The target is a lipoprotein from a Gemmatimonadota bacterium, with this sequence: MQSYFRCLAMISVLALGACASGSGGSSAPRSNPNQIVAAELTGQYSTMSVYEAIGRLRPTWFRTRATEAEAVARVDNQNYGLSYLRSLPAEDVATLNFVNRRDATFRFGGRWDGPVIQVTTLRR

Its binding site is a short, arginine-rich helix with an exposed phenylalanine, together with nearby loops. The starting design is a 69-residue helical minibinder: SPASSMSEEELLRQVQIMRQRMSSRQRRRFYRLMRRFVRQNFDEDYDDEDEDEYFYRNMYYIAYQVLNQ

Backbone model:
């Protein structure tokens, strides 16, 4: 009569601290959390929509506060619903700016109940 | 004081009128002062609509100050 109990405490902690310090270890200048410039929209982002690019680079821009309205997409001084950014190619953009409702009030005039994602397009 | 009796909509309308009267130099100064005011007095993460009267009233006073310098 045999009874074996294996106390198997498996603690598999593979902490691979990949401190990758290479010749590219010096990062680009710190990015502005409230701005995306054309240089950030190159490479993998150039074939994305503005909506997808923002979702990857600045996802918090899409967060709607409980006390505020959803963000408005302001493209070259015209206001659109946020979904409009899904149809706008990132390659057409010079800059993207996140403008809170207080700043939007004094910058654009009028009453703003939520933030503005200001899109400045490249003019051809 | 007239600003103390104005509604938020009246304050905003007066600011828009004053902005149209500003020179380019005055408008740049207005935006710089407004940017500082907002940064110092409102938390972007916890902005509360209960502070809207304070915002509109101070925007009015800043616009007035800039226009009259």
């Amino acid at each position: 009569m045999q009874s074996y109990f294996r106390c198997l405490a498996m603690i598999s902690v593979l902490a691979l601290g990949a401190c990758a310090s290479g010749s590219g270890g010096s990062s680009a200048p710190r990015s502005n959390p409230n701005q995306i410039v054309a240089a950030e929209l190159t490479g993998q982002y150039s074939t994305m929509s503005v909506y997808e690019a923002i979702g990857r680079l600045r996802p918090t821009w899409f967060r709607t506060r409980a006390t505020e309205a959803e963000a408005v997409a302001r493209v070259d001084n015209q206001n659109y619903g946020l979904s409009y950014l899904r149809s706008l190619p990132a390659e057409d953009v010079a800059t993207l700016n996140f403008v809170n409702r207080r700043d939007a009030t004094f910058r654009f005039g009028g009453r703003w109940d939520g933030p503005v994602i200001q899109v400045t397009t490249l003019r051809r | 004081s007239p600003a103390s009796s104005m509604s938020e909509e009246e304050l905003l309308r007066q600011v828009q009128i004053m902005r149209q009267r500003m020179s380019s130099r005055q408008r740049r100064r207005f935006y710089r002062l407004m940017r500082r005011f907002v940064r110092q007095n409102f938390d972007e993460d916890y902005d509360d609509e209960d502070e809207d009267e304070y915002f509109y009233r101070n925007m009015y006073y800043i616009a007035y100050q800039v226009l009259n310098q």

All structures here are computed rather than measured, so every effect on binding is a prediction too. Each mutant is compared with the incumbent, the best design so far.

In binder helix 2, Y31 rests against target F106, which R35 only grazes. Would one expect Y31I+R35S to bind less well than the starting design?

Prediction: No, better binding is expected, and this mutant becomes the incumbent. Both new residues pack against target F106, while I31 also contacts target R107 and S35 hydrogen-bonds to it. Removing a positive charge beside that arginine plausibly helps, though contacts shift elsewhere too and neither replacement can take sole credit.

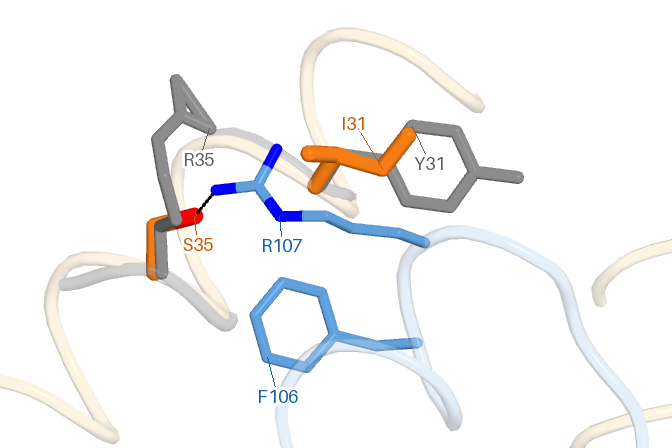
Y31I+R35S near target F106 and R107, with the old binder overlaid on the new pose, old side chains gray, new ones orange and target residues blue. Each close-up shows one of several predicted models, with close polar atoms joined by dashes; the text goes by what most predictions agree on, which may be fewer bonds.

Binder F30 also touches target F106, while E49 in helix 3 brushes target T67. Does F30Y+E49P affect binding?

Prediction: It seems to: modelled binding improves, and both replacements are carried forward. Y30 keeps the aromatic contact, and P49 settles against target T67. Proline may steady the start of helix 3, but its effect cannot be separated from the tyrosine's.

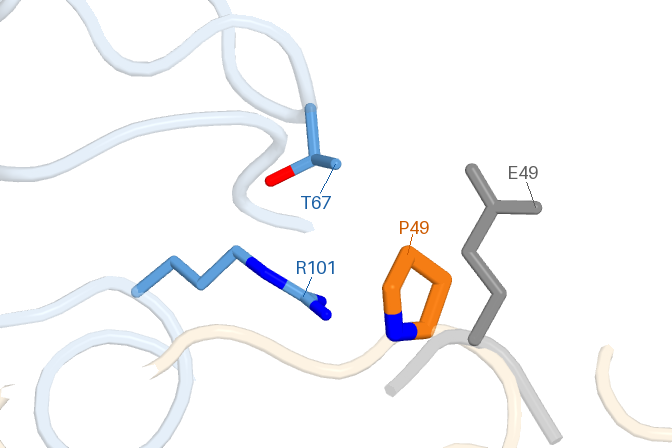
E49P with target T67 and R101.

Binder R29 in helix 2 has no lasting target contact, and loop residue E44 makes a backbone hydrogen bond to target R65. Suppose R29E+E44D were introduced: what would happen?

Prediction: Binding would probably weaken, so the incumbent stays. D44 only skims target R65 and N100, and binder D47 and P49 lose their contacts with target T67. The shorter side chain may unsettle the loop, although R29E could contribute.

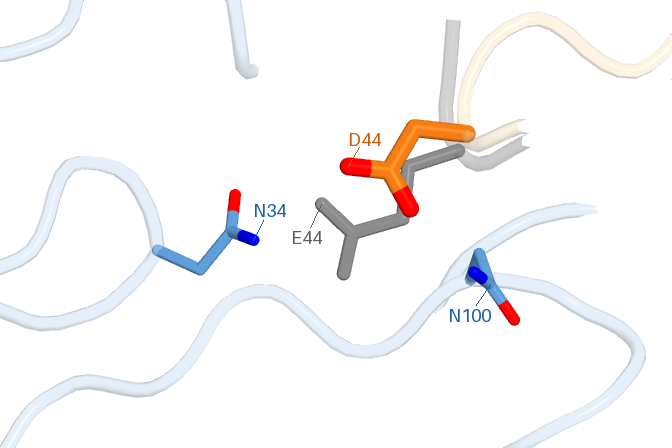
E44D with target N34 and N100.

Binder V38 in helix 2 lies against target F106, and loop residue D48 makes a backbone hydrogen bond to target R102. Is it true that V38T+D48S would leave binding unaffected?

Prediction: Yes, computed binding is essentially unchanged, and the incumbent is retained. T38 preserves the packing and adds a hydrogen bond to target D103, while S48 keeps the backbone bond. Threonine's valine-like shape probably helps, and a backbone bond need not depend on a particular side chain.

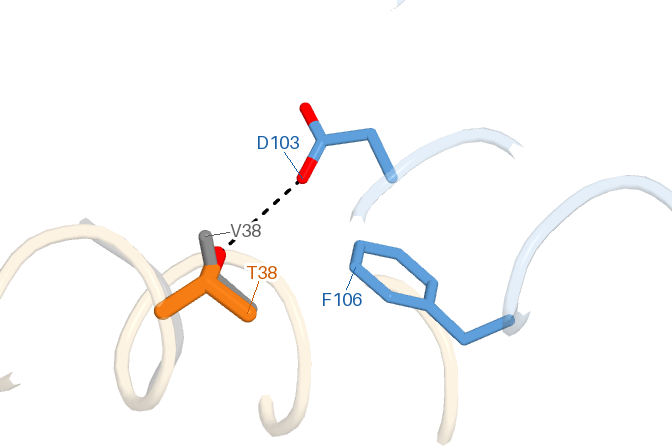
V38T with target D103 and F106.

In the binder loop, E44 bonds through its backbone to target R65, which Y46 scarcely reaches. Does E44D+Y46D favour binding or disfavour it?

Prediction: It strongly disfavours it and is dropped. The pose shifts, neither aspartate holds a target contact, and binder D47 loses its salt bridge to target R101. Loop shape may matter more than extra negative charge, even facing arginines.

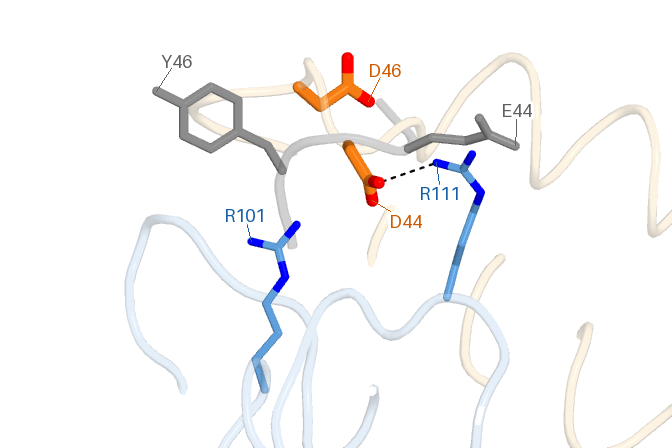
E44D+Y46D with target R101 and R111, the old binder overlaid on the new pose.

Binder R28 in helix 2 and R57 in helix 3 make no steady contact with the target. Is R28E+R57Q something I'd regret ordering, binding-wise?

Prediction: Not really; expected binding is about the same, and the incumbent stays. Neither new residue engages the target, which probably explains why the charge changes are tolerated.

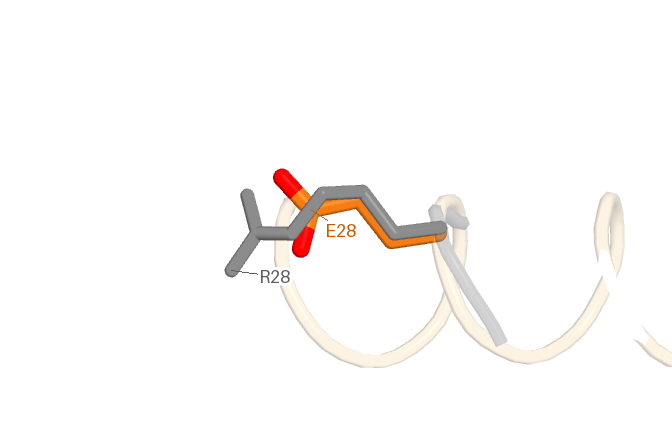
R28E, with no target residue near enough to draw.

Binder Y30 sits against target F106, and E44 has its backbone bond to target R65. Would one anticipate weaker binding from Y30D+E44K?

Prediction: Yes, far weaker binding is anticipated, and the mutant is discarded. It cannot be placed reliably, so its contacts are unknown. Aspartate is presumably a poor partner for a phenyl ring, and lysine may be unwelcome near an arginine-rich surface.

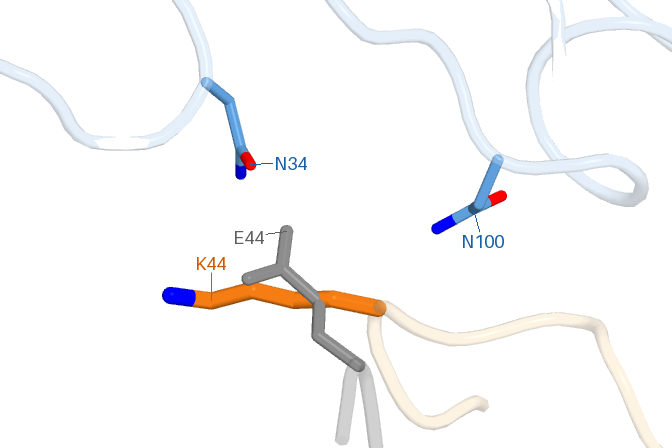
E44K overlaid on the earlier pose, with target N34 and N100.

Binder Q16 in helix 1 lightly touches target G109 and G110, while V38 meets target F106. Does Q16M+V38D change how well the binder binds?

Prediction: It seems to: modelled binding weakens greatly, and the incumbent stands. M16 packs against target G110. D38 gains a salt bridge to target R102 but leaves target F106 and sits near target D103, and binder D48 loses its backbone bond. Charge repulsion and lost packing probably outweigh the new bridge.

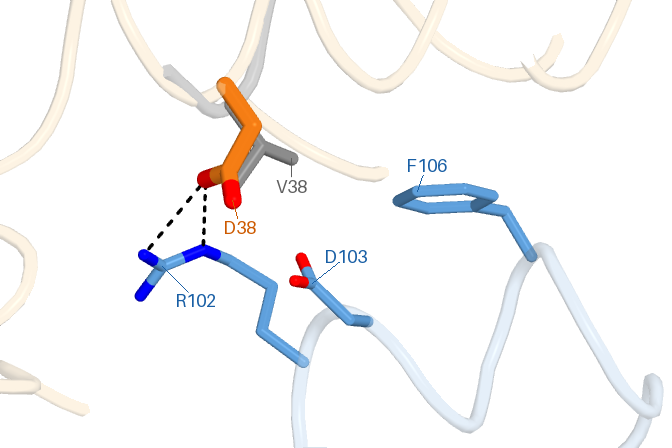
V38D with target R102, D103 and F106.

Binder Y30 contacts target F106, and E51 in helix 3 just reaches target R102. What would happen with Y30I+E51D?

Prediction: Binding would probably fall steeply, so neither replacement is kept. No dependable pose emerges. Branched isoleucine may be unable to stand in for a flat ring, though the shortened acid could also matter.

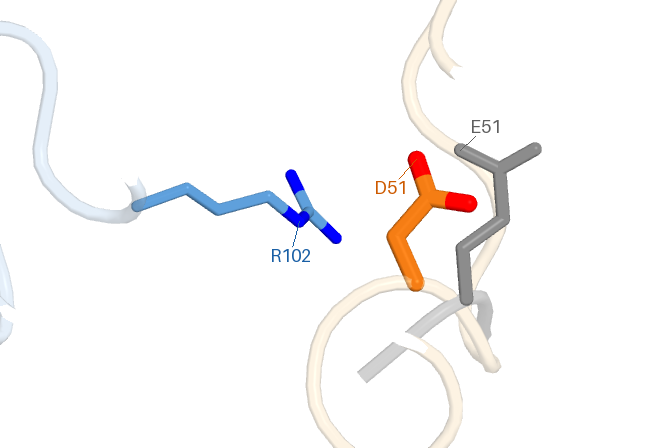
E51D overlaid on the earlier pose, with target R102.

Binder V38 touches target F106, and D52 in helix 3 forms salt bridges with target R101 and R102. Would V38I+D52Y leave binding as it is?

Prediction: No, computed binding drops sharply, and the mutant is set aside. I38 packs against target R102 and F106. Y52 touches both arginines but cannot pair with their charges, and binder D47 also loses its bridge to target R101. Lost charge pairing is the likeliest cause, though extra bulk at position 38 may add to it.

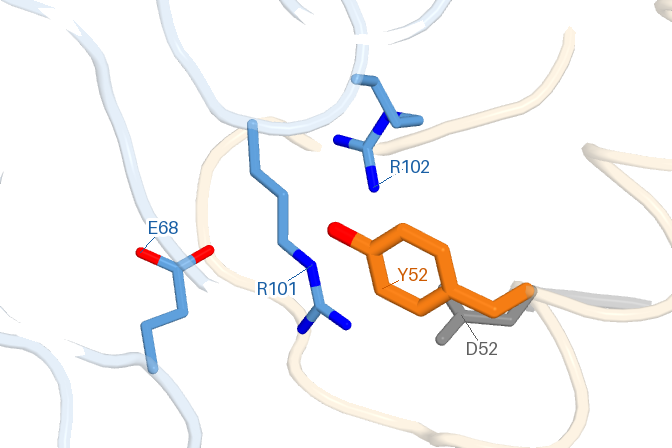
D52Y with target E68, R101 and R102.

Binder E8 in helix 1 now only grazes target R111, while D48 has its backbone bond to target R102. Does E8V+D48N work for binding or against it?

Prediction: Heavily against it, with no trustworthy pose, and the incumbent remains. The contacts do not explain this, especially as serine is tolerated at position 48.

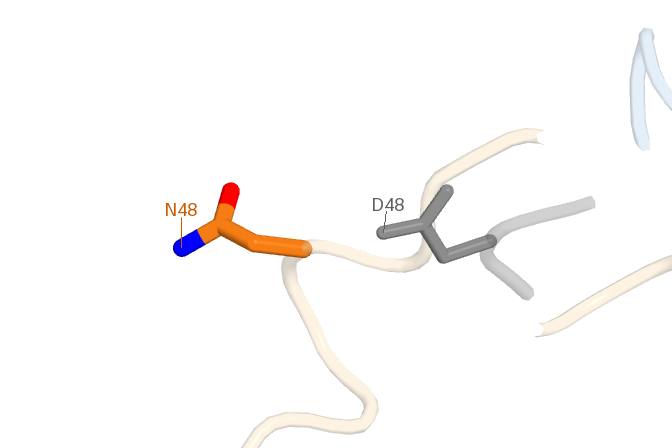
D48N overlaid on the earlier pose, with no target residue near enough to draw.

Binder Y30 meets target F106, and M59 in helix 3 lies across target T105 and F106. Would I regret ordering Y30E+M59N?

Prediction: Probably; expected binding is much worse, and the mutant is dropped. Its placement is uncertain, but two polar replacements would plausibly dismantle the hydrophobic pocket that receives target F106.

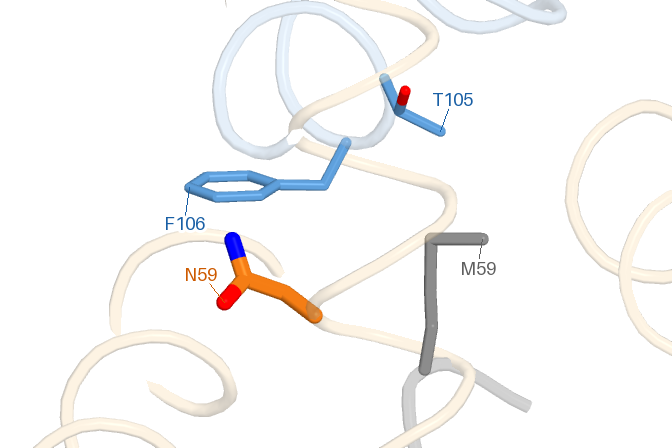
M59N overlaid on the earlier pose, with target T105 and F106.

Binder S35 hydrogen-bonds to target R107, and P49 rests on target T67. Would one expect S35R+P49E, which restores two starting residues, to bind less well than the incumbent?

Prediction: Yes, much weaker binding is expected, so S35 and P49 stay. R35 puts a positive charge beside target R107, E49 only brushes target T67 and R101, and binder D47 loses its contacts with target T67 and E68. Repulsion and a looser loop may both contribute.

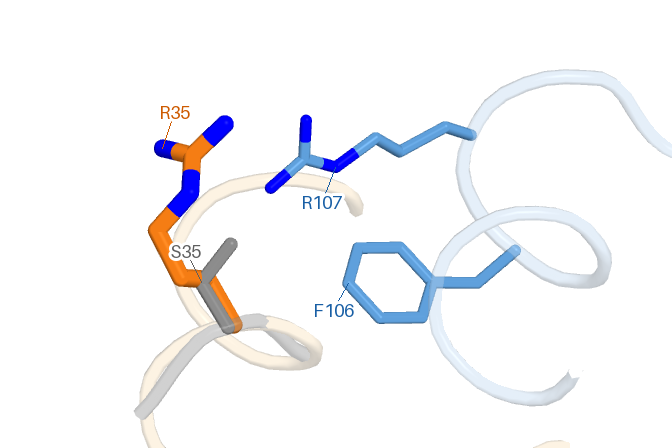
S35R with target F106 and R107.

Binder R19 in helix 1 hydrogen-bonds to the backbone of target R107, and loop residue D45 skims target R65. Does R19M+D45Y make a difference?

Prediction: It seems to: modelled binding is far weaker, with no reliable pose, and the incumbent holds. Methionine's side chain cannot donate that hydrogen bond, so an anchor at the end of the target helix may be lost. The tyrosine's share is unknown.

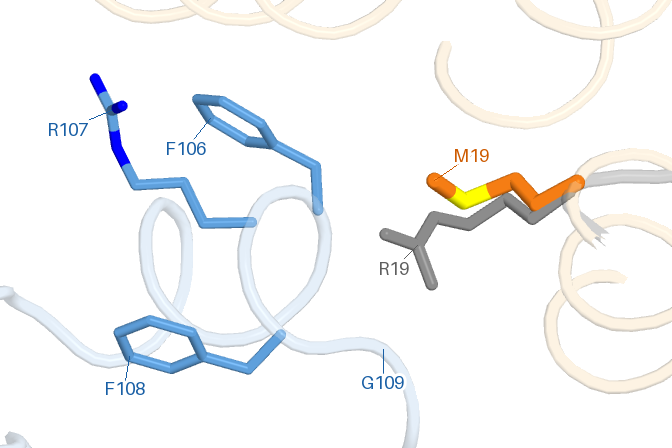
R19M overlaid on the earlier pose, with target F106 through G109.

Binder M34 in helix 2 packs against target F106, and Y56 in helix 3 hydrogen-bonds to target R111. Suppose M34W+Y56A were made: what then?

Prediction: Binding would likely weaken severely, and neither replacement is adopted. No convincing complex forms in the model. Tryptophan may crowd the pocket, while alanine cannot supply tyrosine's hydrogen bond.

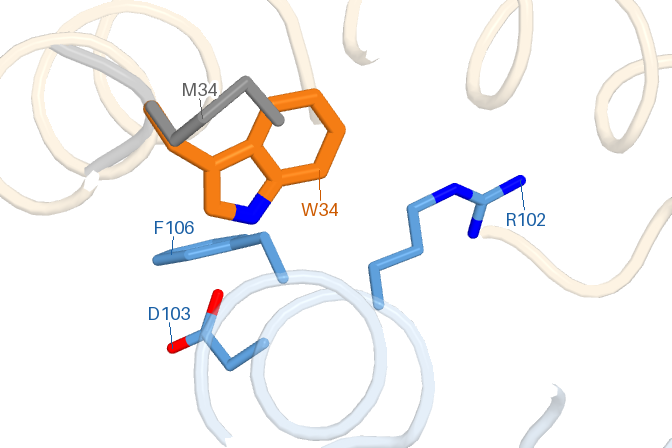
M34W overlaid on the earlier pose, with target R102, D103 and F106.

With binder Y30 against target F106 and E51 at the fringe of target R102, is it true that Y30I+E51Y would leave binding unaffected?

Prediction: No, computed binding falls a long way, the pose is unresolved, and the incumbent stays. Y30I fares badly with two quite different partners, which suggests the ring matters, although both mutants also remove E51.

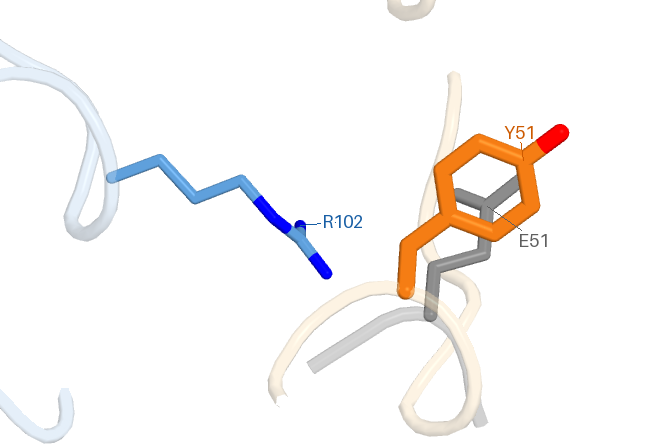
E51Y overlaid on the earlier pose, with target R102.

Binder R19 and S35 both hydrogen-bond to target R107, the former to its backbone. Does R19L+S35Q favour binding or disfavour it?

Prediction: It greatly disfavours it and is discarded, with no credible pose to inspect. Leucine cannot make arginine's bond, and glutamine may be too long for serine's place, so both holds on target R107 could be lost.

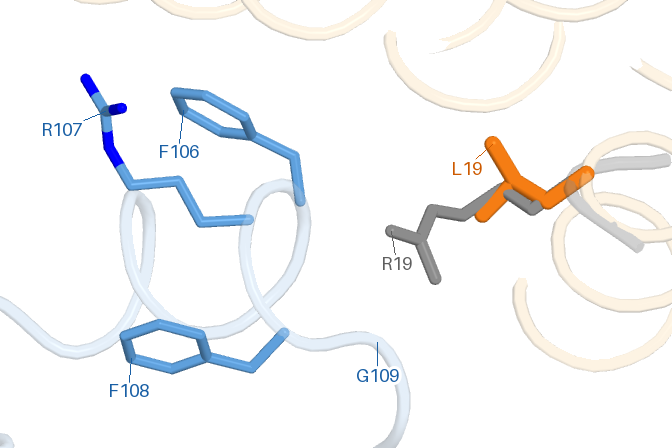
R19L overlaid on the earlier pose, with target F106 through G109.

In binder helix 1, E9 brushes target R111, and L12 rests on target G110 and R111. Is E9Y+L12I an order I'd regret?

Prediction: Not really; expected binding is comparable, and the incumbent is kept. Y9 makes no lasting contact, and I12 touches the same residues as leucine, suggesting that either aliphatic shape serves.

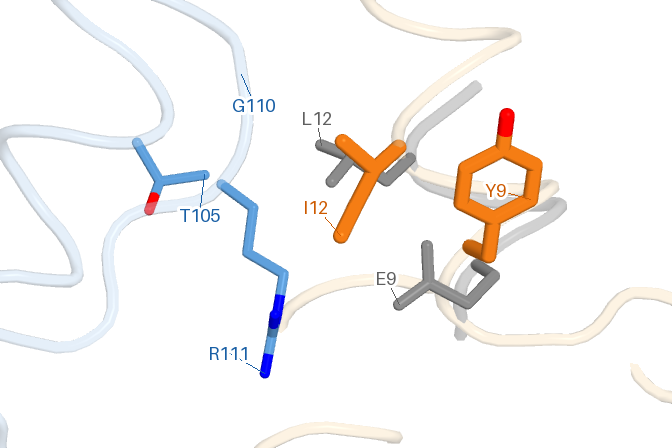
E9Y+L12I with target T105, G110 and R111.

The best design overall carries Y31I+R35S and F30Y+E49P. It is predicted to bind far better than the start, with a confidently modelled interface: SPASSMSEEELLRQVQIMRQRMSSRQRRRYIRLMSRFVRQNFDEDYDDPDEDEYFYRNMYYIAYQVLNQ

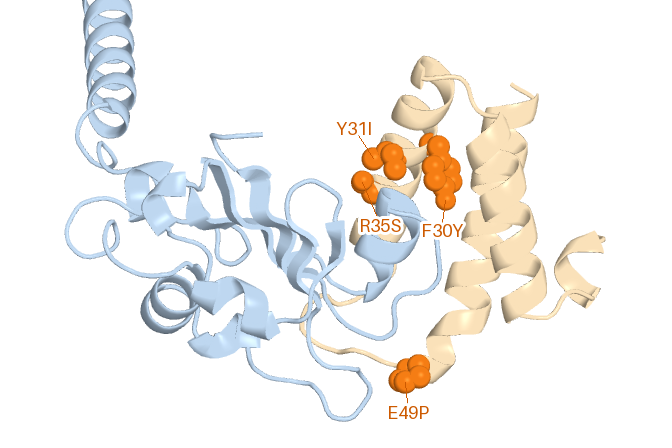
The final complex, with the target pale blue, the binder pale orange and side chains that differ from the start as orange spheres.

What does this target want from a binder?

The predictions favour a hydrophobic pocket around target F106, built from binder Y30, I31, M34, V38 and M59, with an aromatic ring at 30 and valine or similarly shaped threonine at 38. They favour acidic D47 and D52 opposite target R101 and R102, with binder F42 and F55 packed against the latter. Binder R19 and a small, polar S35 hold target R107, Y56 bonds to target R111, leucine or isoleucine at 12 covers target G110, and P49 meets target T67.

Because the replacements come in pairs, individual preferences remain inferences. The predictions argue against putting charge or much extra bulk in the pocket, placing arginine at 35, giving up the polar contacts of R19, D52 or Y56, and disturbing the binder loop around E44.